Designing an antibody against a cupredoxin domain

A surface that mixes charged, polar and oily side chains poses a chemical problem: a binder must cover the oily groups while replacing the hydrogen bonds that the others make with water. Here that surface consists of strands and loops on a cupredoxin domain-containing protein from Silvimonas, and the binder is an antibody Fv.

Target sequence: MRKHLLALALASAALTATAWAEEPYEIKIEFKDGKASPTELVVPTGKKIRVVVSNTGSQAVEFESTQLRKEKVLGPGVTSSVILAPLSAGEYTWFDDFHQTTAKGKIIAK

Starting design: VH: QVQLQQPGTDLVKPGASVKLSCKASGYNVLIYAIHWVKQRPGQGLEWIGNILPENGNTNQNEKFKNKATLTVDKSSSTAYMHLSSLTSEDSAVYYCAIGLPRALYWGQGTTLTVSS VL: DIVMTQSQKFMSTSVGDRVSVTCKASQNIDDYVAWYQQKPGQSPKALIYSASSRYSGVPDRFTGSGSGTDFTLTISDVQSEDLTEYFCEQSFSPMATFGGGTKLEIK

The two are predicted to dock like this:
Amino acid sequence: MRKHLLALALASAALTATAWAEEPYEIKIEFKDGKASPTELVVPTGKKIRVVVSNTGSQAVEFESTQLRKEKVLGPGVTSSVILAPLSAGEYTWFDDFHQTTAKGKIIAK
Amino acid sequence: QVQLQQPGTDLVKPGASVKLSCKASGYNVLIYAIHWVKQRPGQGLEWIGNILPENGNTNQNEKFKNKATLTVDKSSSTAYMHLSSLTSEDSAVYYCAIGLPRALYWGQGTTLTVSS
Amino acid sequence: DIVMTQSQKFMSTSVGDRVSVTCKASQNIDDYVAWYQQKPGQSPKALIYSASSRYSGVPDRFTGSGSGTDFTLTISDVQSEDLTEYFCEQSFSPMATFGGGTKLEIK
């Protein structure tokens, strides 16, 4: 009984230590059946950015930004993330490569 | 199927300027950033910058901000790099490149020689 | 700037060997590393993206590994056409930076 409590305490301490490390600025983009929401996201310069991307539709999605040199394929129902280095001020476009004209937007760093 | 067309060579005098071209062809190429990379003889690759043809937005290596100007002609899907105040340090092969999902395409490169 | 260091400029190997080319980043870049091959007089050819994923058409003998700061391109069963130059590149930042290159030569 006490051996299991000690193992849980060590696991909890390790998890809490890693959870309190550096946290990037987080933004979220939802892709659904050829649409993206939101289409404009504002982020601070000088901070790492976590882009949480989710596919809530029924078809495959590919989050892509050729300016940022990032891509991530998402099957239906999948949520994943892309990490960005701190950005200089500017606009960085992204799109769903399978719905390039309807599911697109930009990240604005300022 | 994307192709990037670059002229093979260009010969210029010190102090002059040159405009290097990179013609992109393929489906919907305007939404993909075109990157420019320098390689001096026997040396590694150095990223100069990129331009997004759709809107003309650029990102550039600070080292090249006063040397290179990136532009695009949307109607011909052609990216240009203008290099000014040429010196022997500018003699290099200049590549353009475009990234697509699970594929990366490079031009054949333009060999620029700056010589008296 | 994120510096990518390939500490070995030259490496000697033989056809049929297994060789590993290393690359070290000056900071944590997660898995945002690509590897390129370049033959003399040719443009670079992309081999690996995201540290370990092969581009289409790249032979299975090329494998990438690593995360964080230490990355490796391994070539198993080296072929004569593999005796050329290899570069790493980081794509963590929009400002790409490349390693200085490693040339594989016949032993």

All structures and effects come from computation, with nothing measured experimentally. Antibody residues are marked VH or VL and numbered sequentially along each chain; unmarked residues belong to the target. Each mutant is compared with the working design, the best one so far.

1. VH N59, in CDR-H2, only grazes Q67 and Y92. What does VH N59G do? Predicted affinity rises, and the substitution is kept. Glycine makes no steady contact, but VH H35 gains a hydrogen bond to the T66 backbone, while VL F92 leaves L84. Removing a marginal side chain may let nearby loops settle.

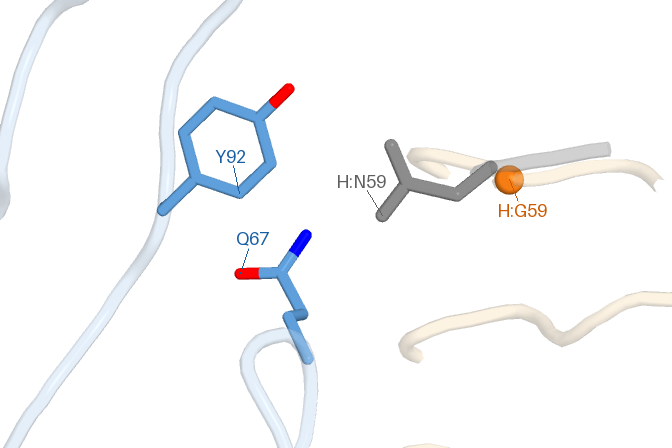
VH N59G beside Q67 and Y92, with the old side chain gray, the new one orange and target residues blue. These views use one predicted model apiece and draw its polar contacts as dashes; the description keeps to bonds found in a majority of the models.

2. In CDR-L3, the VL S93 backbone hydrogen-bonds to R69, which VL A96 brushes. How does VL S93I with VL A96H fare? It ranks far worse, and the model cannot place it reliably. Larger side chains may crowd R69, though either substitution could be responsible.

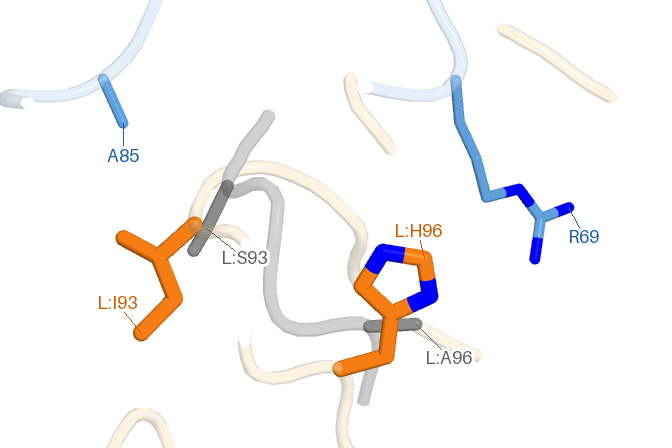
VL S93I and VL A96H near R69 and A85.

3. VH A33, in CDR-H1, lies against T66 and Q67, its backbone bonding to T66. VH R102, in CDR-H3, forms salt bridges with E62 and D97 and contacts E71. What follows from VH A33N plus VH R102A? The pair is expected to reduce affinity sharply, and no dependable binding arrangement emerges. Lost charge pairing or crowding at T66 could explain it.

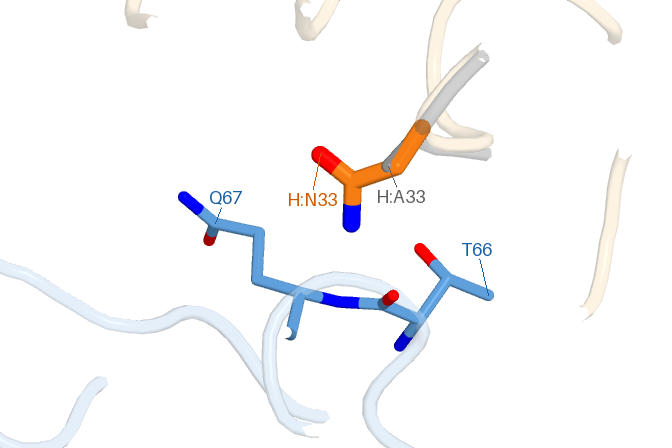
VH A33N near T66 and Q67, overlaid on the earlier design's pose.

4. VH A33 still holds T66 and Q67. What about VH A33P alone? This mutant ranks far lower, with its position on the target uncertain. Proline has no backbone NH to donate and restricts the loop, which this version of the antibody may not accommodate.

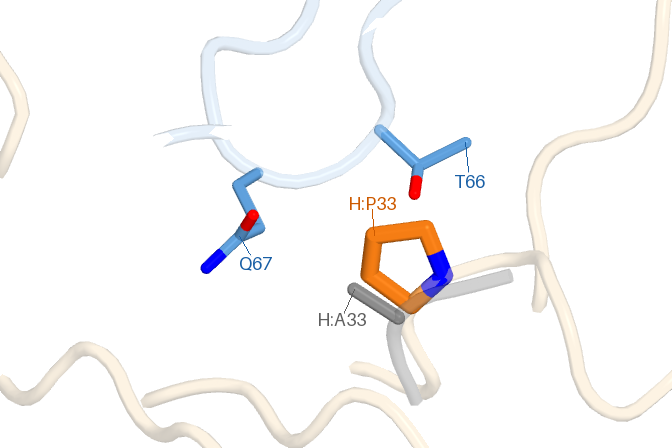
VH A33P superimposed on the earlier design's pose, beside T66 and Q67.

5. VL V33, in CDR-L1, has no steady target contact; VL P94, in CDR-L3, rests on L87 and bonds to R69 through its backbone. How do VL V33L and VL P94V compare? They are predicted to improve binding, and both carry forward. The leucine stays off the target, the valine meets L68, and the backbone bonds from VL positions 90 and 94 to R69 disappear. Hydrophobic contact with L68 may compensate, though VL V33L could help indirectly.

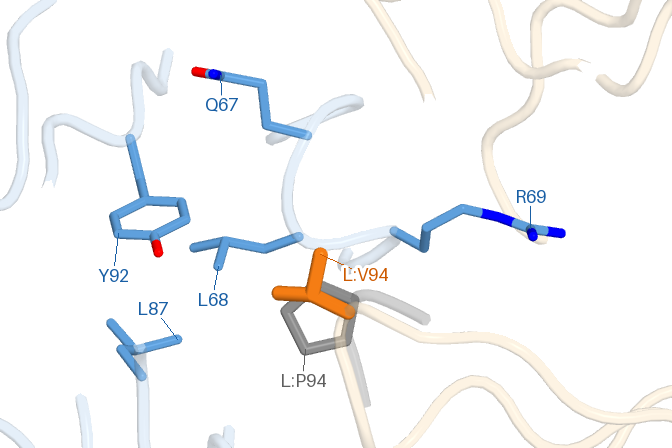
VL P94V among Q67, L68, R69, L87 and Y92.

6. VH I31, in CDR-H1, covers F95 and Q100, while VL S91, in CDR-L3, touches R69 and makes a backbone bond to K70. What happens with VH I31Y and VL S91E? Predicted affinity falls steeply. Yet the tyrosine keeps its neighbors and adds a backbone bond to T66, and the glutamate forms a salt bridge with R69. Elsewhere, VH A33, VH H35 and VH P101 lose contacts. Burying another acid where VL E89 already pairs with R69 may cost more than it returns.

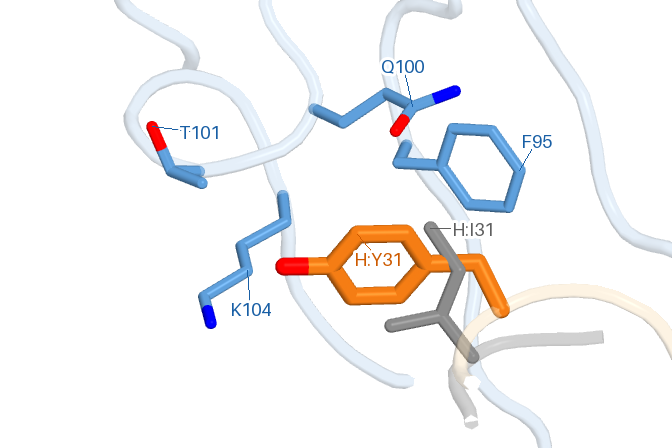
VH I31Y with F95, Q100, T101 and K104.

7. Next to VH I31 and its contacts with F95 and Q100, VH Y32 packs against T66 and F95 and hydrogen-bonds to Q100. Where does VH I31F with VH Y32H rank? Much lower. Phenylalanine additionally reaches T101, but histidine lacks the Q100 bond, and VH R102 loses its salt bridge with E62. Both mutants with a ring at VH 31 fare poorly, suggesting that bulk shifts the fit, although neither isolates it.

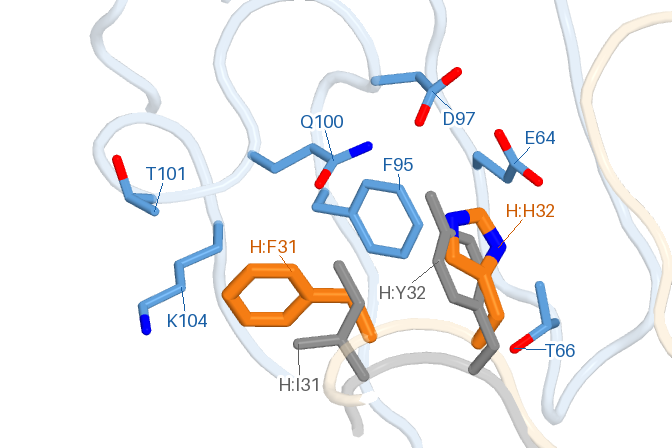
VH Y32H and VH I31F near T66, F95, D97, Q100 and T101.

8. VH G59 makes no lasting target contact. What is the effect of reverting it with VH G59N? The mutant ranks worse. Asparagine again skims Q67 and Y92, the bond from VH H35 to T66 vanishes, and VL F92 leaves K48. This mirrors the first mutant and supports an indirect benefit from glycine.

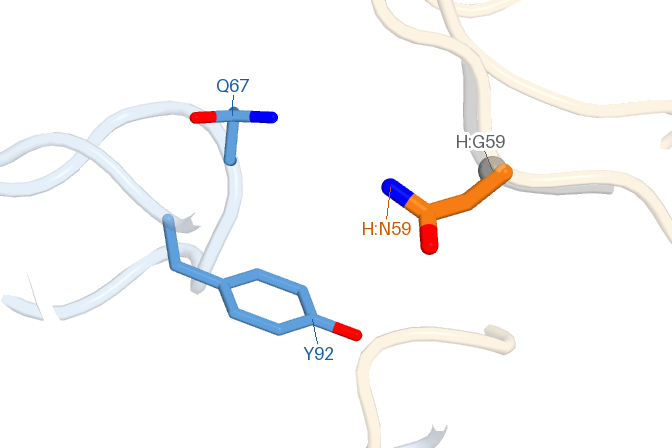
VH G59N alongside Q67 and Y92.

9. VH P101, in CDR-H3, sits against E71, and VL S91 contacts R69 and K70. What do VH P101I and VL S91W bring? They are predicted to impair binding severely. Isoleucine spreads across R69, K70 and E71, tryptophan keeps the serine's contacts, and VL Y32 loses I83. The contacts hardly explain so large a drop; lost loop rigidity or crowding may contribute.

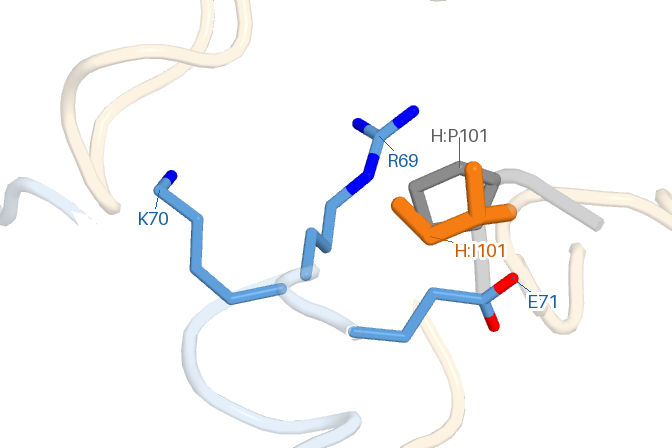
VH P101I against R69, K70 and E71.

10. VH R102 now pairs with E62 and E71. VL F92, in CDR-L3, lies on K48, I83, L84 and A85, with backbone bonds to K70 and A85. What if both become leucine, as VH R102L and VL F92L? The ranking is far worse, and the modelled complex is unreliable. Removing a positive charge and an aromatic ring together probably weakens separate anchors.

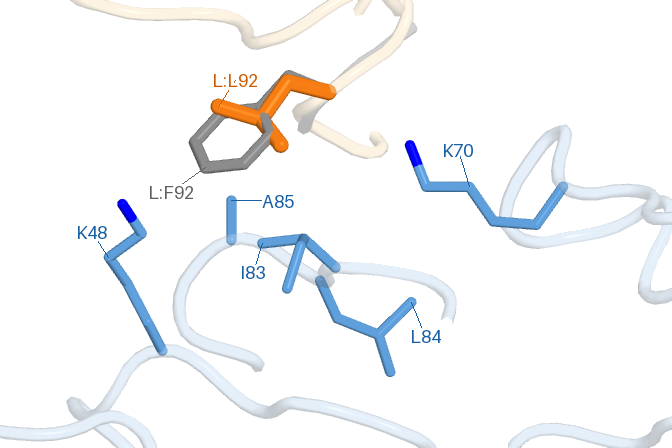
VL F92L near K48, K70, I83, L84 and A85.

11. VH A33 retains its packing on T66 and Q67 and its backbone bond to T66, whereas VL Y55, in CDR-L2, has no steady contact. How does VH A33P fare alongside VL Y55A? The pair is expected to enhance affinity and joins the working design. Proline packs on T66, and the alanine stays clear of the target. The backbones of VH I31 and VH L100 now bond to T66 and R69 respectively, and VH N57 bonds to the E91 backbone. CDR-H1 gives up contacts with F95 and Q100. Since VH A33P alone ranked far lower earlier, its effect apparently depends on VL Y55A, the intervening VL substitutions, or both.

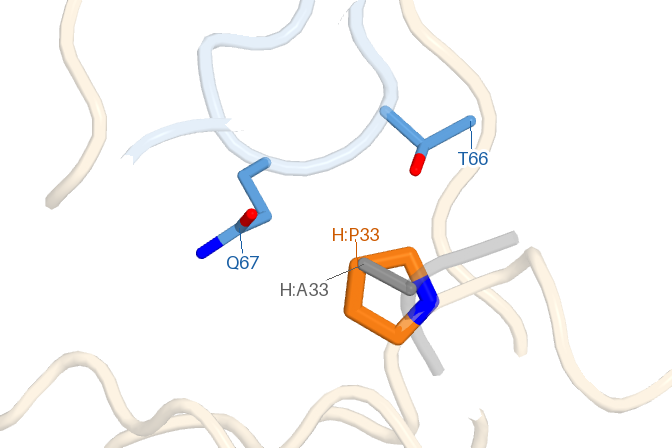
VH A33P next to T66 and Q67.

12. VH L52, in CDR-H2, touches Q67; VL F92 covers I83 and A85 and keeps its backbone bond to K70. What comes of VH L52I with VL F92Y? Predicted affinity falls. Both new residues preserve those contacts, and VH N57 even gains a hydrogen bond to Q67, so the contacts leave the decline unexplained.

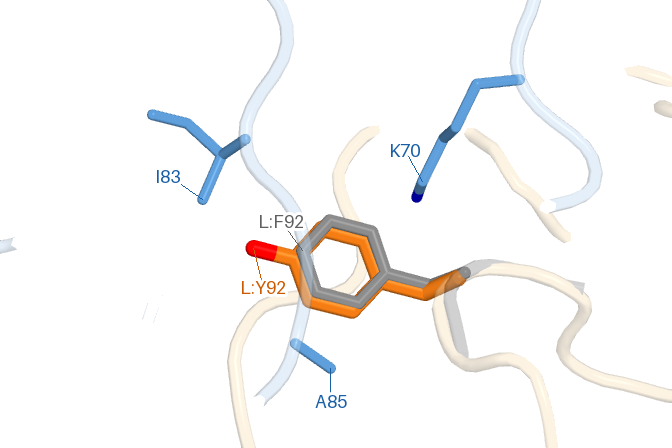
VL F92Y with K70, I83 and A85.

13. VH H35, in CDR-H1, scarcely reaches R69, and VH R102 forms a salt bridge with E71. How does VH H35L with VH R102L rank? It ranks lower. Both leucines make only glancing contact, the salt bridge is gone, VH P101 leaves K70, and VH A103 loses its backbone bond to R69. VL S91 regains a bond to K70. Losing the charge opposite E71 is a plausible cause, though it is not tested alone.

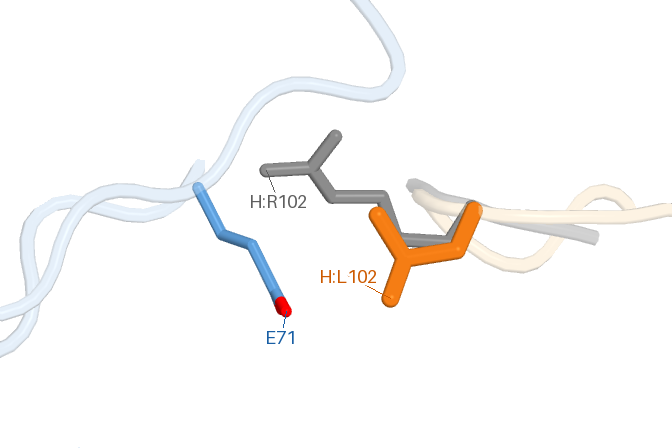
VH R102L facing E71.

14. VL F92 still spans I83 and A85, with its backbone bonded to K70. What does VL F92T do by itself? It is predicted to impair binding greatly, leaving no trustworthy pose. Small, polar threonine probably cannot cover this hydrophobic patch as the ring does.

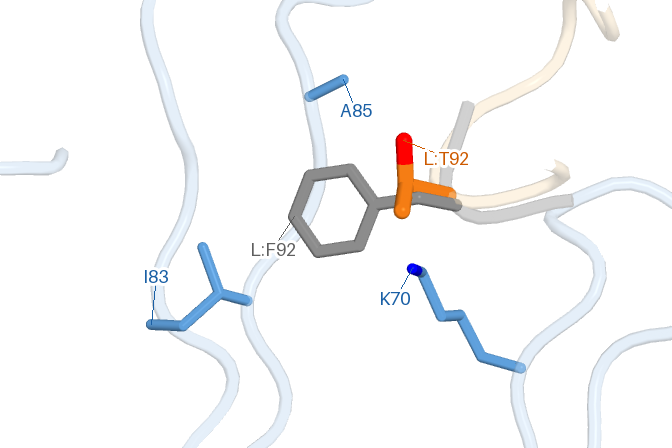
VL F92T near K70, I83 and A85, placed on the earlier design's pose.

15. VL Y32, in CDR-L1, lies along K70 and hydrogen-bonds to the E71 backbone, while VL F92 contacts K70, I83 and A85. What results from VL Y32G with VL F92W? This mutant ranks worse. Glycine loses the tyrosine's contacts; tryptophan keeps K70 and A85 but trades I83 for K48. CDR-H3 also loses backbone bonds to R69 and packing on K70, suggesting a loosened grip on this strand.

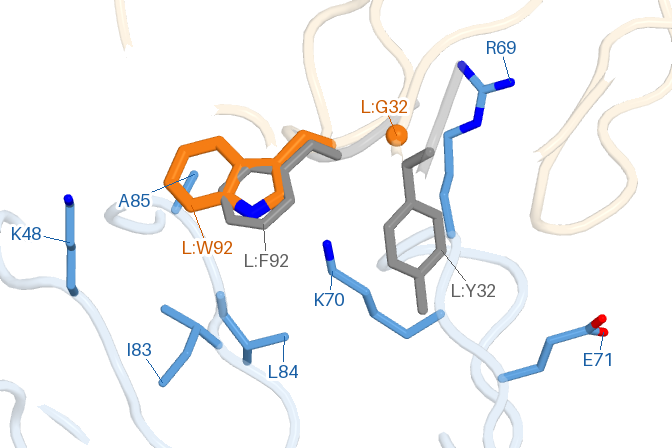
VL F92W and VL Y32G near K48, R69, K70, E71, I83 and A85.

The best design overall is mutant 11, which carries VH A33P, VH N59G, VL V33L, VL Y55A and VL P94V. It ranks far better than the start, and its interface is predicted with confidence.

Final design: VH: QVQLQQPGTDLVKPGASVKLSCKASGYNVLIYPIHWVKQRPGQGLEWIGNILPENGNTGQNEKFKNKATLTVDKSSSTAYMHLSSLTSEDSAVYYCAIGLPRALYWGQGTTLTVSS VL: DIVMTQSQKFMSTSVGDRVSVTCKASQNIDDYLAWYQQKPGQSPKALIYSASSRASGVPDRFTGSGSGTDFTLTISDVQSEDLTEYFCEQSFSVMATFGGGTKLEIK

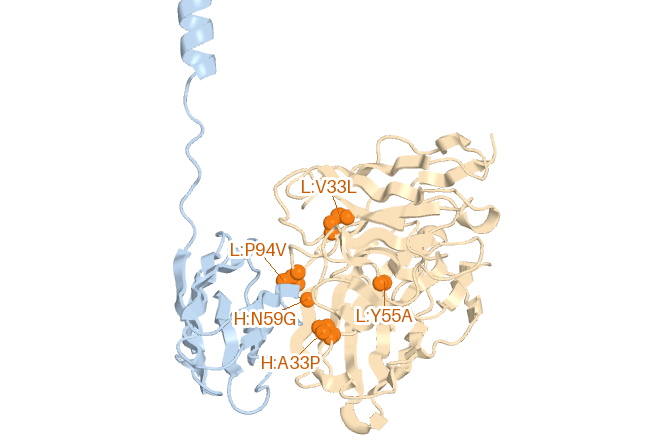
The final complex, with the target pale blue, the antibody pale orange and side chains that differ from the start as orange spheres.

The predictions favor a binder that grips the stretch from T66 to E71. R69 takes a salt bridge from VL E89 and backbone bonds from CDR-H3, E71 pairs with positively charged VH R102, and K70 lies against aromatic VL Y32. Compact VH P101 rests across these three. I83 and A85 suit an aromatic ring at VL 92, with phenylalanine in the best design, and L68 meets a small hydrophobic side chain at VL 94. T66 is covered by CDR-H1, where proline at VH 33 is favored only in the right background. Glycine is preferred over asparagine at VH 59.

The clearest substitution to avoid is a small polar residue at VL 92. On the weaker evidence of paired substitutions, the predictions also discourage neutralizing VH R102, stripping VL Y32, placing rings at VH 31, and enlarging VL 91, VL 93 or VL 96 near R69.